# Shaping a nanobody against a Salmonella cytoplasmic protein

The target was a cytoplasmic protein from Salmonella enterica, possibly a single domain of it: MRDIVTFSADNAGPEPDGIKIRPCKYAVAQTGYLVSAAEFEFVPLWRFYCLHCDRPVKLVMAQGQEPAHFMHVDNDLSDIAGTCPFVLKA

The starting nanobody, numbered sequentially along its chain, was: QVQLVESGGGLVQAGGSLRLSCAASGRTSSILISGWFRQAPGKEREFVAVVSWDGDITDYAHSVKGRFTISRDNAKNTVYLQMNSLKPEDTAVYYCAVNSRIGPYDWKKYWGQGTQVTVSS

Computed backbone of the complex, before any changes:
Amino acid sequence: MRDIVTFSADNAGPEPDGIKIRPCKYAVAQTGYLVSAAEFEFVPLWRFYCLHCDRPVKLVMAQGQEPAHFMHVDNDLSDIAGTCPFVLKA
Amino acid sequence: QVQLVESGGGLVQAGGSLRLSCAASGRTSSILISGWFRQAPGKEREFVAVVSWDGDITDYAHSVKGRFTISRDNAKNTVYLQMNSLKPEDTAVYYCAVNSRIGPYDWKKYWGQGTQVTVSS
């Protein structure tokens, strides 16, 4: 990590305590269907779930070089780090 | 409402191949997603592969990509996992799982009992 960590309010960075969240191409929509992030032109008011661990994920639209993707949104993912391919132990 | 039976596991030498089968019965028309997971001794169950009901979307764990292929036979309500170039690290109990719709905005995951795959050096 090259980010400068302040010693106060910034301890809760995007990848705390050696956990890294990877983007994923697919998710389970609230209707139960497997969907691709690439099929959406905008973010709908839908719930999405990780197809691997069933935890909530959010749809992030393409921006610049980064394609559309889903990513985990839970505050604490330590119980699935290393078992979900999109929640890694650093 | 859905019952799953895995078969095809066994003992195989490293570099070998196996084909796992998962036969579904019950309310099979409600199945939207089929997949395979595995659990090695002393480890958590991990994702292996998934396929959508119409076959358009497949995805694989990085550790098996290029070696394993998931497929469906709709006429038999069966999903397969073709495992090639097997490694000792692939040794695990392999579980079939399906996501089945139980309402307009709800689904439930059903699991098989597992089939053992052992890859010797």

All structures and binding effects described here were computed predictions, not measurements.

## CDR2 and CDR3 along the target's Tyr26 to Leu34 stretch

The first variant combined S52I and P104S. The binder's Ser52, in CDR2, rested against target Leu34, while Pro104, in CDR3, only grazed target Gln30 and Thr31. The substitutions reduced predicted affinity relative to the starting design, which remained the incumbent (the best design so far). No reliable binding pose emerged. A branched isoleucine might have crowded Leu34, or losing proline might have loosened CDR3.

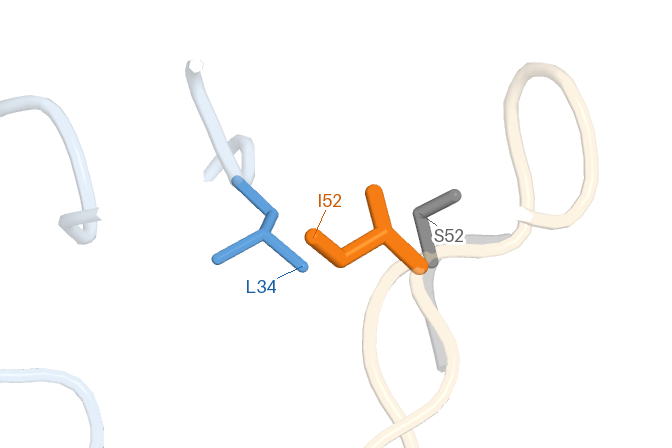
S52I beside target Leu34, with the old side chain gray, the new one orange and the target blue. Dashes in these pictures mark polar contacts in a single prediction; the discussion ignores those that don't recur across predictions.

W107L changed the CDR3 tryptophan that lay against target Val28, Gly32 and Tyr49. Against the incumbent, it likely lost on binding by a wide margin, and the binder could not be placed with confidence. Leucine is also hydrophobic, but probably could not cover the surface spanned by tryptophan's broad, flat rings.

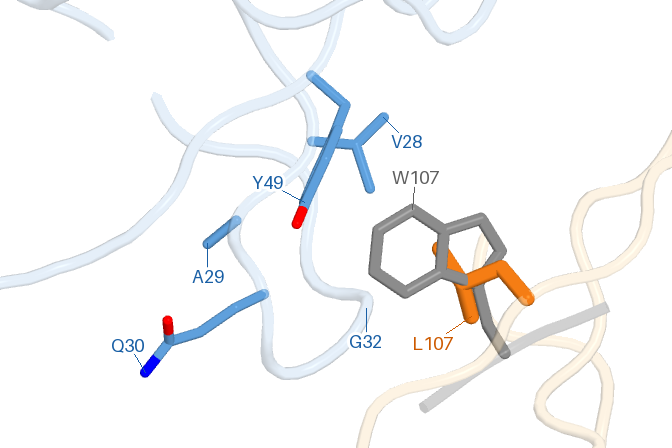
W107L with target Val28, Ala29, Gln30, Gly32 and Tyr49.

S52M returned to the serine beside target Leu34, together with R101N, at a CDR3 arginine that hydrogen-bonded to target Tyr33. Following these mutations, the complex was predicted to be less stable, and its arrangement was uncertain. Asparagine may have been too short to reach Tyr33, or methionine too large for the serine's place.

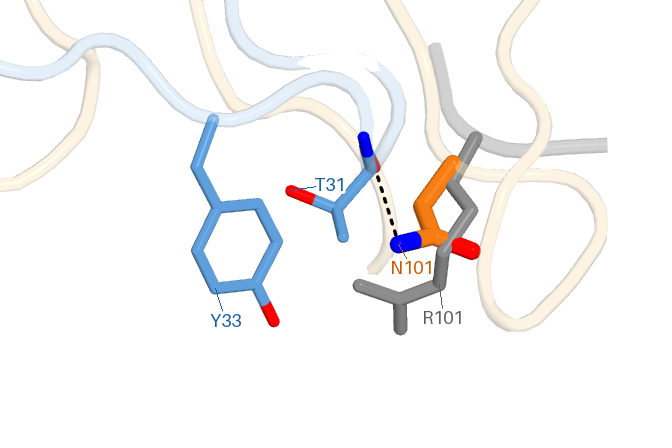
R101N with target Thr31 and Tyr33.

T58I and D106E altered peripheral binder residues: Thr58 brushed target Tyr26, and Asp106 brushed target Gln30. With both, predicted affinity stayed about where it was, and the incumbent was kept. The replacements made the same glancing contacts, suggesting that neither side chain contributed much.

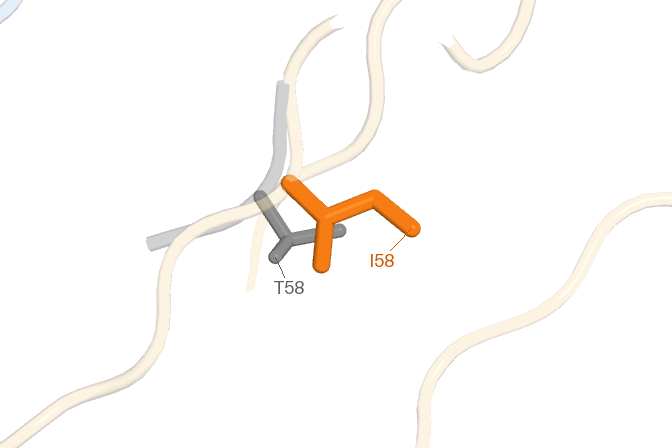
T58I, with no target residue close enough to draw.

P104G and K108E both lay in CDR3, where Pro104 skimmed target Gln30 and Thr31 and Lys108 had no consistent partner. They made the nanobody bind worse in the prediction, leaving no dependable pose. Direct contacts did not explain this. Exchanging rigid proline for flexible glycine could have unsettled the loop, as could the charge reversal.

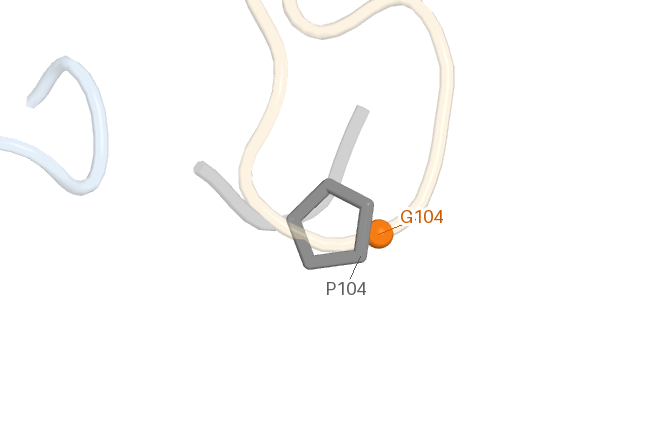
P104G, with no target residue near enough to show.

## CDR1, CDR3 and the surface around target Val28

I33F enlarged a CDR1 residue that packed against target Val28 and Leu34, while D59G removed a CDR2 side chain lying on target Tyr26. The predicted outcome for target engagement was a large improvement, and this variant became the incumbent.

The binder's Phe33 kept both contacts and also reached target Leu51, whereas Gly59 hardly met Tyr26. The pose shifted, bringing framework Phe37 against target Leu51, His52 and Pro85. Binder Glu44, Phe47 and Val50 lost contacts with target Thr83, His52 and Leu51, respectively. The aromatic ring plausibly filled the hydrophobic patch better, but removing the aspartate may also have let the binder settle differently.

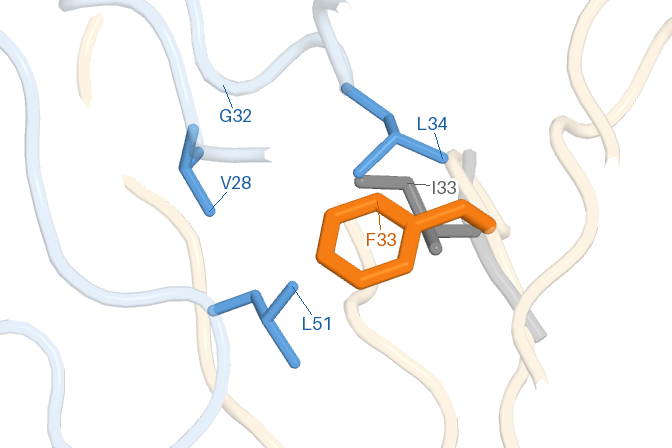
I33F with target Val28, Gly32, Leu34 and Leu51.

Y105R replaced the CDR3 tyrosine resting on target Thr31. This substitution sharply reduced predicted affinity, and no convincing complex formed. A flexible, charged arginine was probably a poor stand-in for a flat ring against this target loop.

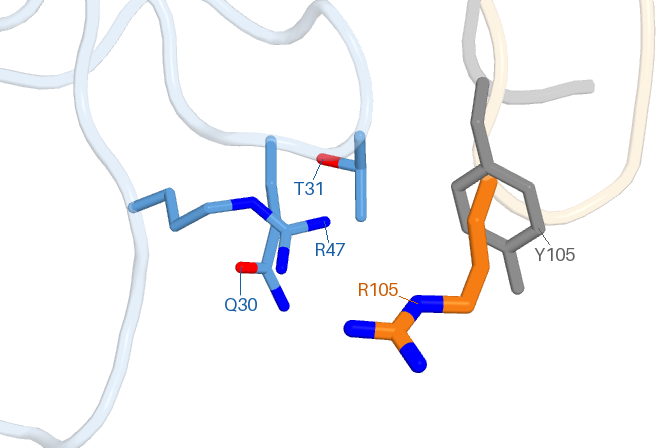
Y105R with target Gln30, Thr31 and Arg47.

L32F and Y105D changed the CDR1 leucine lying against target Gly32 and Tyr33, and again the tyrosine on target Thr31. Against the incumbent, the pair likely lost heavily on binding, with no trustworthy pose. Losing the tyrosine ring could have been enough, although phenylalanine might also have crowded the target backbone.

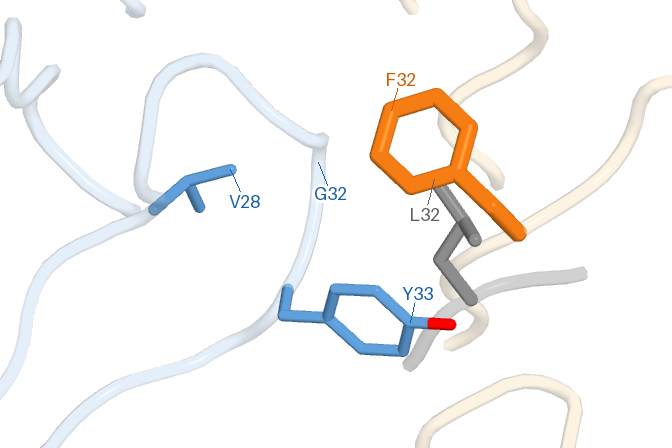
L32F with target Val28, Gly32 and Tyr33.

L32I and Y105Q revisited those positions, with Leu32 on target Gly32 and Tyr33 and Tyr105 on target Thr31. Following these mutations, the modelled complex was much less stable. The binder's Ile32 preserved leucine's contacts, but Gln105 left Thr31 and only brushed target Gln30. That pointed toward the missing tyrosine, without clearing isoleucine.

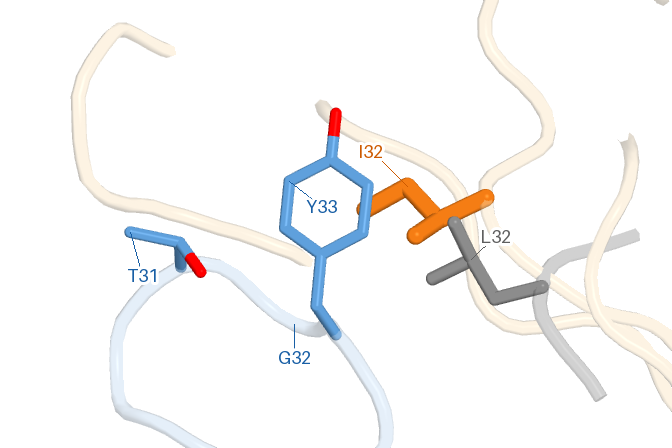
L32I with target Thr31, Gly32 and Tyr33.

F33T and W107F shrank two binder aromatics. Phe33 contacted target Val28, Leu34 and Leu51. In the incumbent's pose, Trp107 touched target Val28, Gln30, Thr31, Gly32, Tyr49 and Asp54, and hydrogen-bonded to that aspartate. With both mutations, predicted affinity fell steeply and the pose became unreliable. Both gave up nonpolar surface, and phenylalanine lacks tryptophan's hydrogen-bond donor, so either could have been responsible.

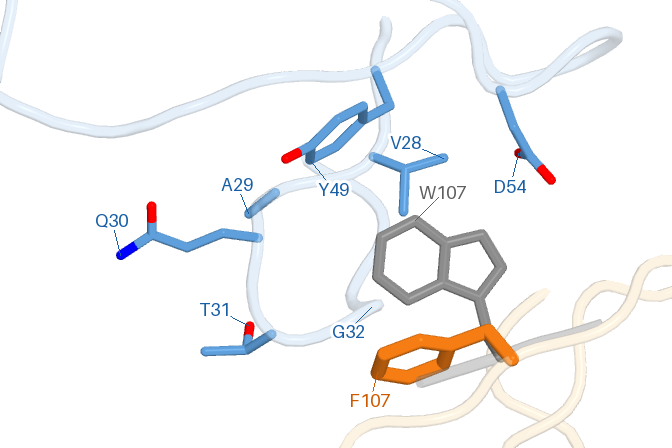
W107F with target Val28, Ala29, Gln30, Thr31, Gly32, Tyr49 and Asp54.

G59E and N99W enlarged lightly engaged binder residues: Gly59 near target Tyr26, and CDR3's Asn99 near target Val28, Leu51 and Asp54. They made the nanobody bind far worse in the prediction, which gave no clear placement. Light contact need not mean spare room. Tryptophan may have crowded the interface, while glutamate restored an acidic group at position 59.

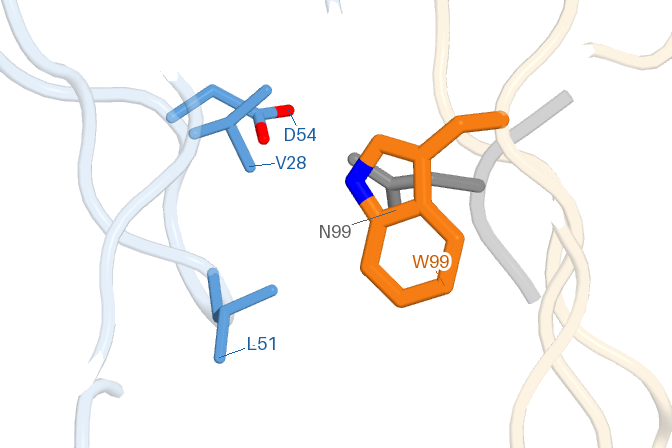
N99W with target Val28, Leu51 and Asp54.

W107Y exchanged the binder's tryptophan, spread from target Val28 to Tyr49 and bonded to target Asp54, for another polar aromatic. The predicted outcome for engagement was a large loss, with no well-defined pose. Since this mutation came alone, it suggested that a ring and a hydrogen-bond donor were insufficient without tryptophan's size and geometry.

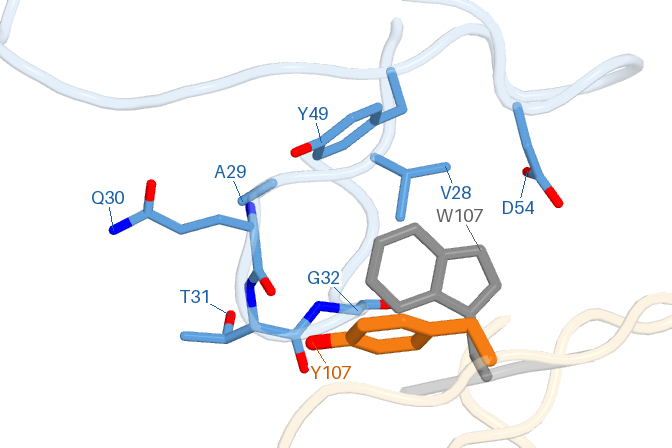
W107Y with target Val28, Ala29, Gln30, Thr31, Gly32, Tyr49 and Asp54.

F33V and T58R changed the binder's phenylalanine on target Val28, Leu34 and Leu51, and its threonine at the edge of target Tyr26. The substitutions greatly reduced predicted affinity, and the binder found no secure position. Valine probably left the hydrophobic patch underfilled, though a cost from the arginine could not be excluded.

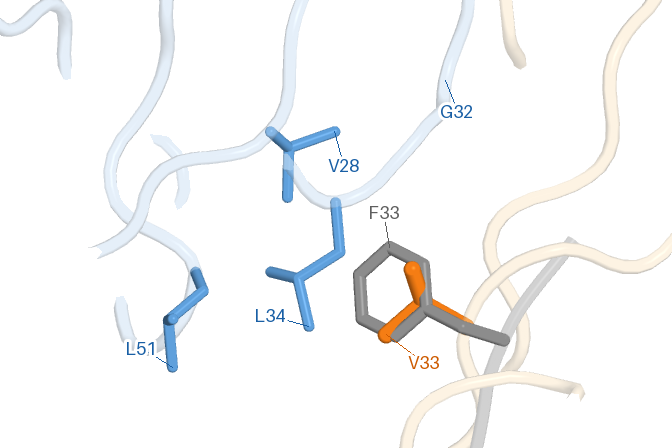
F33V with target Val28, Gly32, Leu34 and Leu51.

N99W and W107L effectively moved a tryptophan along CDR3. Asn99 lightly touched target Val28, Leu51 and Asp54, while Trp107 lay across target Val28, the Gln30 to Gly32 segment, Tyr49 and Asp54. Against the incumbent, this variant likely lost badly on binding, again without a credible pose. The new tryptophan apparently could not replace the old one.

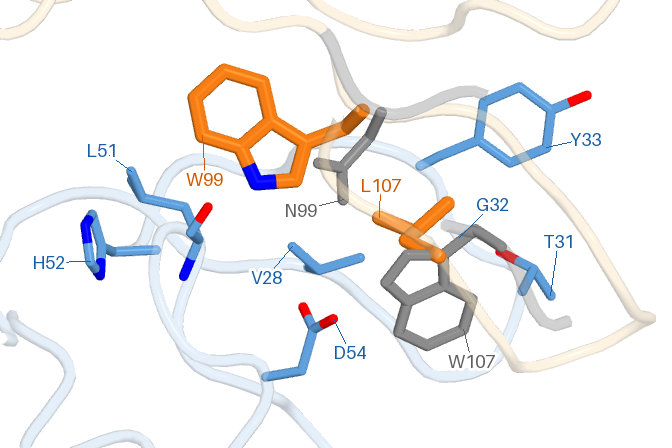
W107L and N99W with target Val28, Thr31, Gly32, Tyr33, Leu51, His52 and Asp54.

## The target backbone around Gly32 and neighboring side chains

L32S put a small polar residue in place of the binder's leucine against target Gly32 and Tyr33. Following this mutation, the complex was predicted to be more stable, and the variant became the incumbent.

The binder's Ser32 hydrogen-bonded to the backbone of target Gly32 while still touching target Tyr33. Binder Asn99 also gained a hydrogen bond to that glycine's backbone, Arg101 packed against the glycine, and Tyr105 against target Gln30. Glycine leaves its backbone accessible, so a small hydroxyl-bearing side chain probably suited it better than leucine and let CDR3 approach more closely.

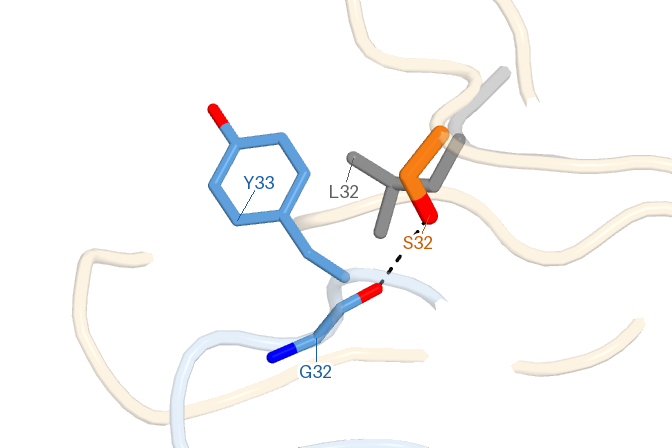
L32S with target Gly32 and Tyr33.

R101E and K109H altered two positive CDR3 residues. Arg101 lay against target Gly32 and Tyr33, hydrogen-bonding to Tyr33 and the Thr31 backbone. Lys109 touched target His52 and formed a salt bridge with target Asp54. With these mutations, predicted affinity fell a long way, and no pose could be trusted. Glutamate lacks arginine's donors, and a shorter, mostly neutral histidine would poorly sustain the salt bridge, so both were plausible causes.

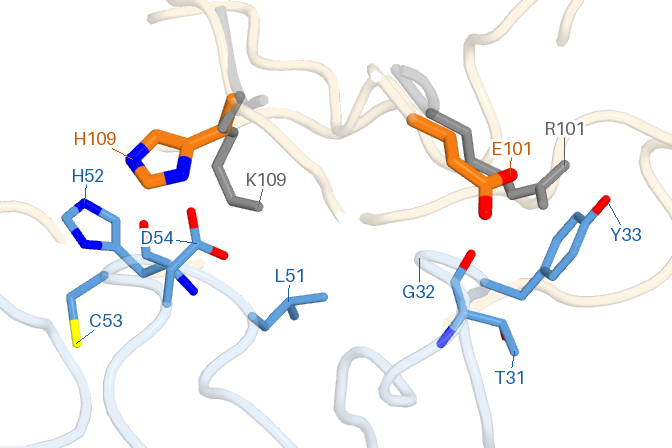
K109H and R101E with target Thr31, Gly32, Tyr33, Leu51, His52, Cys53 and Asp54.

D54N and G55R changed adjacent CDR2 residues, neither of which had a steady contact with the target. They made the nanobody bind better in the prediction, and both were carried into the new incumbent. The binder's Asn54 settled against target Tyr33, while Arg55 hydrogen-bonded to the target's Leu34 backbone and formed a salt bridge with its Glu39. Removing a negative charge and adding a long positive side chain plausibly suited this acidic neighbor, although the two contributions were not separated.

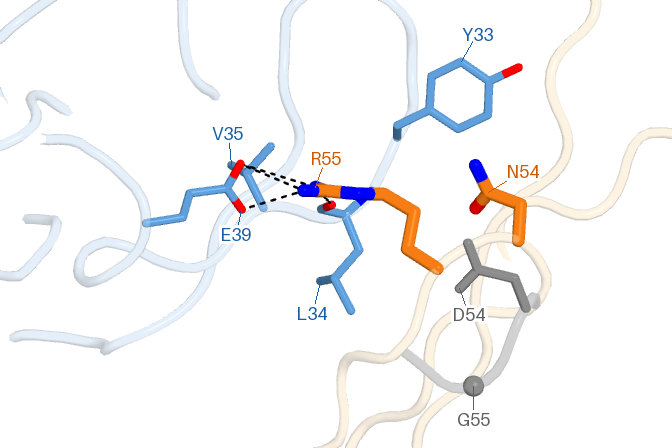
G55R and D54N with target Tyr33, Leu34, Val35 and Glu39.

R101H and P104S changed the binder's arginine bonded to target Tyr33 and the Thr31 backbone, and its proline grazing target Gln30 and Thr31. The predicted outcome for engagement was a loss, so the incumbent stood. His101 retained the backbone bond and the packing on target Gly32 and Tyr33, but not the hydrogen bond to Tyr33. Ser104 had no lasting contact, and binder Ser32 no longer packed against Tyr33. Histidine's shorter reach could explain the loss, as could a looser loop without proline.

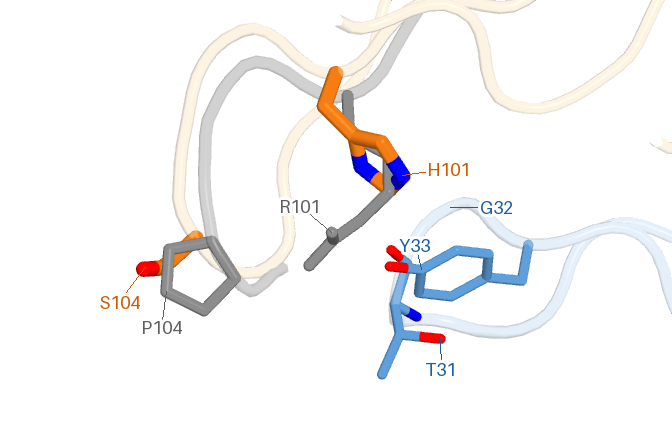
R101H and P104S with target Thr31, Gly32 and Tyr33.

## The whole interface

The best design carried L32S, I33F, D54N, G55R and D59G. It was predicted to bind far better than the starting nanobody, with a confidently modelled interface.

Its sequence was: QVQLVESGGGLVQAGGSLRLSCAASGRTSSISFSGWFRQAPGKEREFVAVVSWNRDITGYAHSVKGRFTISRDNAKNTVYLQMNSLKPEDTAVYYCAVNSRIGPYDWKKYWGQGTQVTVSS

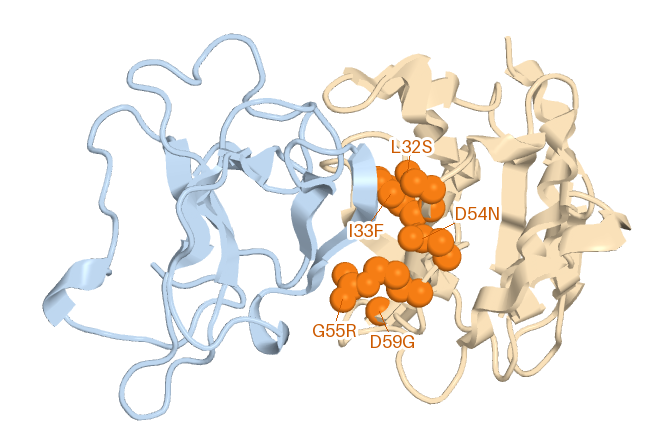
The final complex, with the target pale blue, the binder pale orange and side chains differing from the start as orange spheres.

The predictions favored large aromatics over the target's nonpolar surface. The clearest requirement was binder Trp107, against target Val28, Gly32 and Tyr49, where even tyrosine fell short. Binder Tyr105 was favored on target Gln30 and Thr31, as was Phe33 on target Val28, Leu34 and Leu51, though position 33 was never changed alone. Framework Phe37 and Phe47 also covered target Leu51 but were not varied.

Around that core, the predictions favored well-placed polar groups. The binder's Ser32 and Asn99 bonded to the target's Gly32 backbone, and its long Arg101 reached target Thr31 and Tyr33. Positive side chains met the target's acids, with binder Lys109 at target Asp54 and binder Arg55, alongside neutral Asn54, at target Glu39.

The predictions argued most firmly against replacing binder Trp107 or Tyr105. Paired mutations also cautioned, less conclusively, against shrinking binder Phe33, enlarging Ser52 or Asn99, restoring an acid at position 59, and giving up Pro104, Arg101 or Lys109.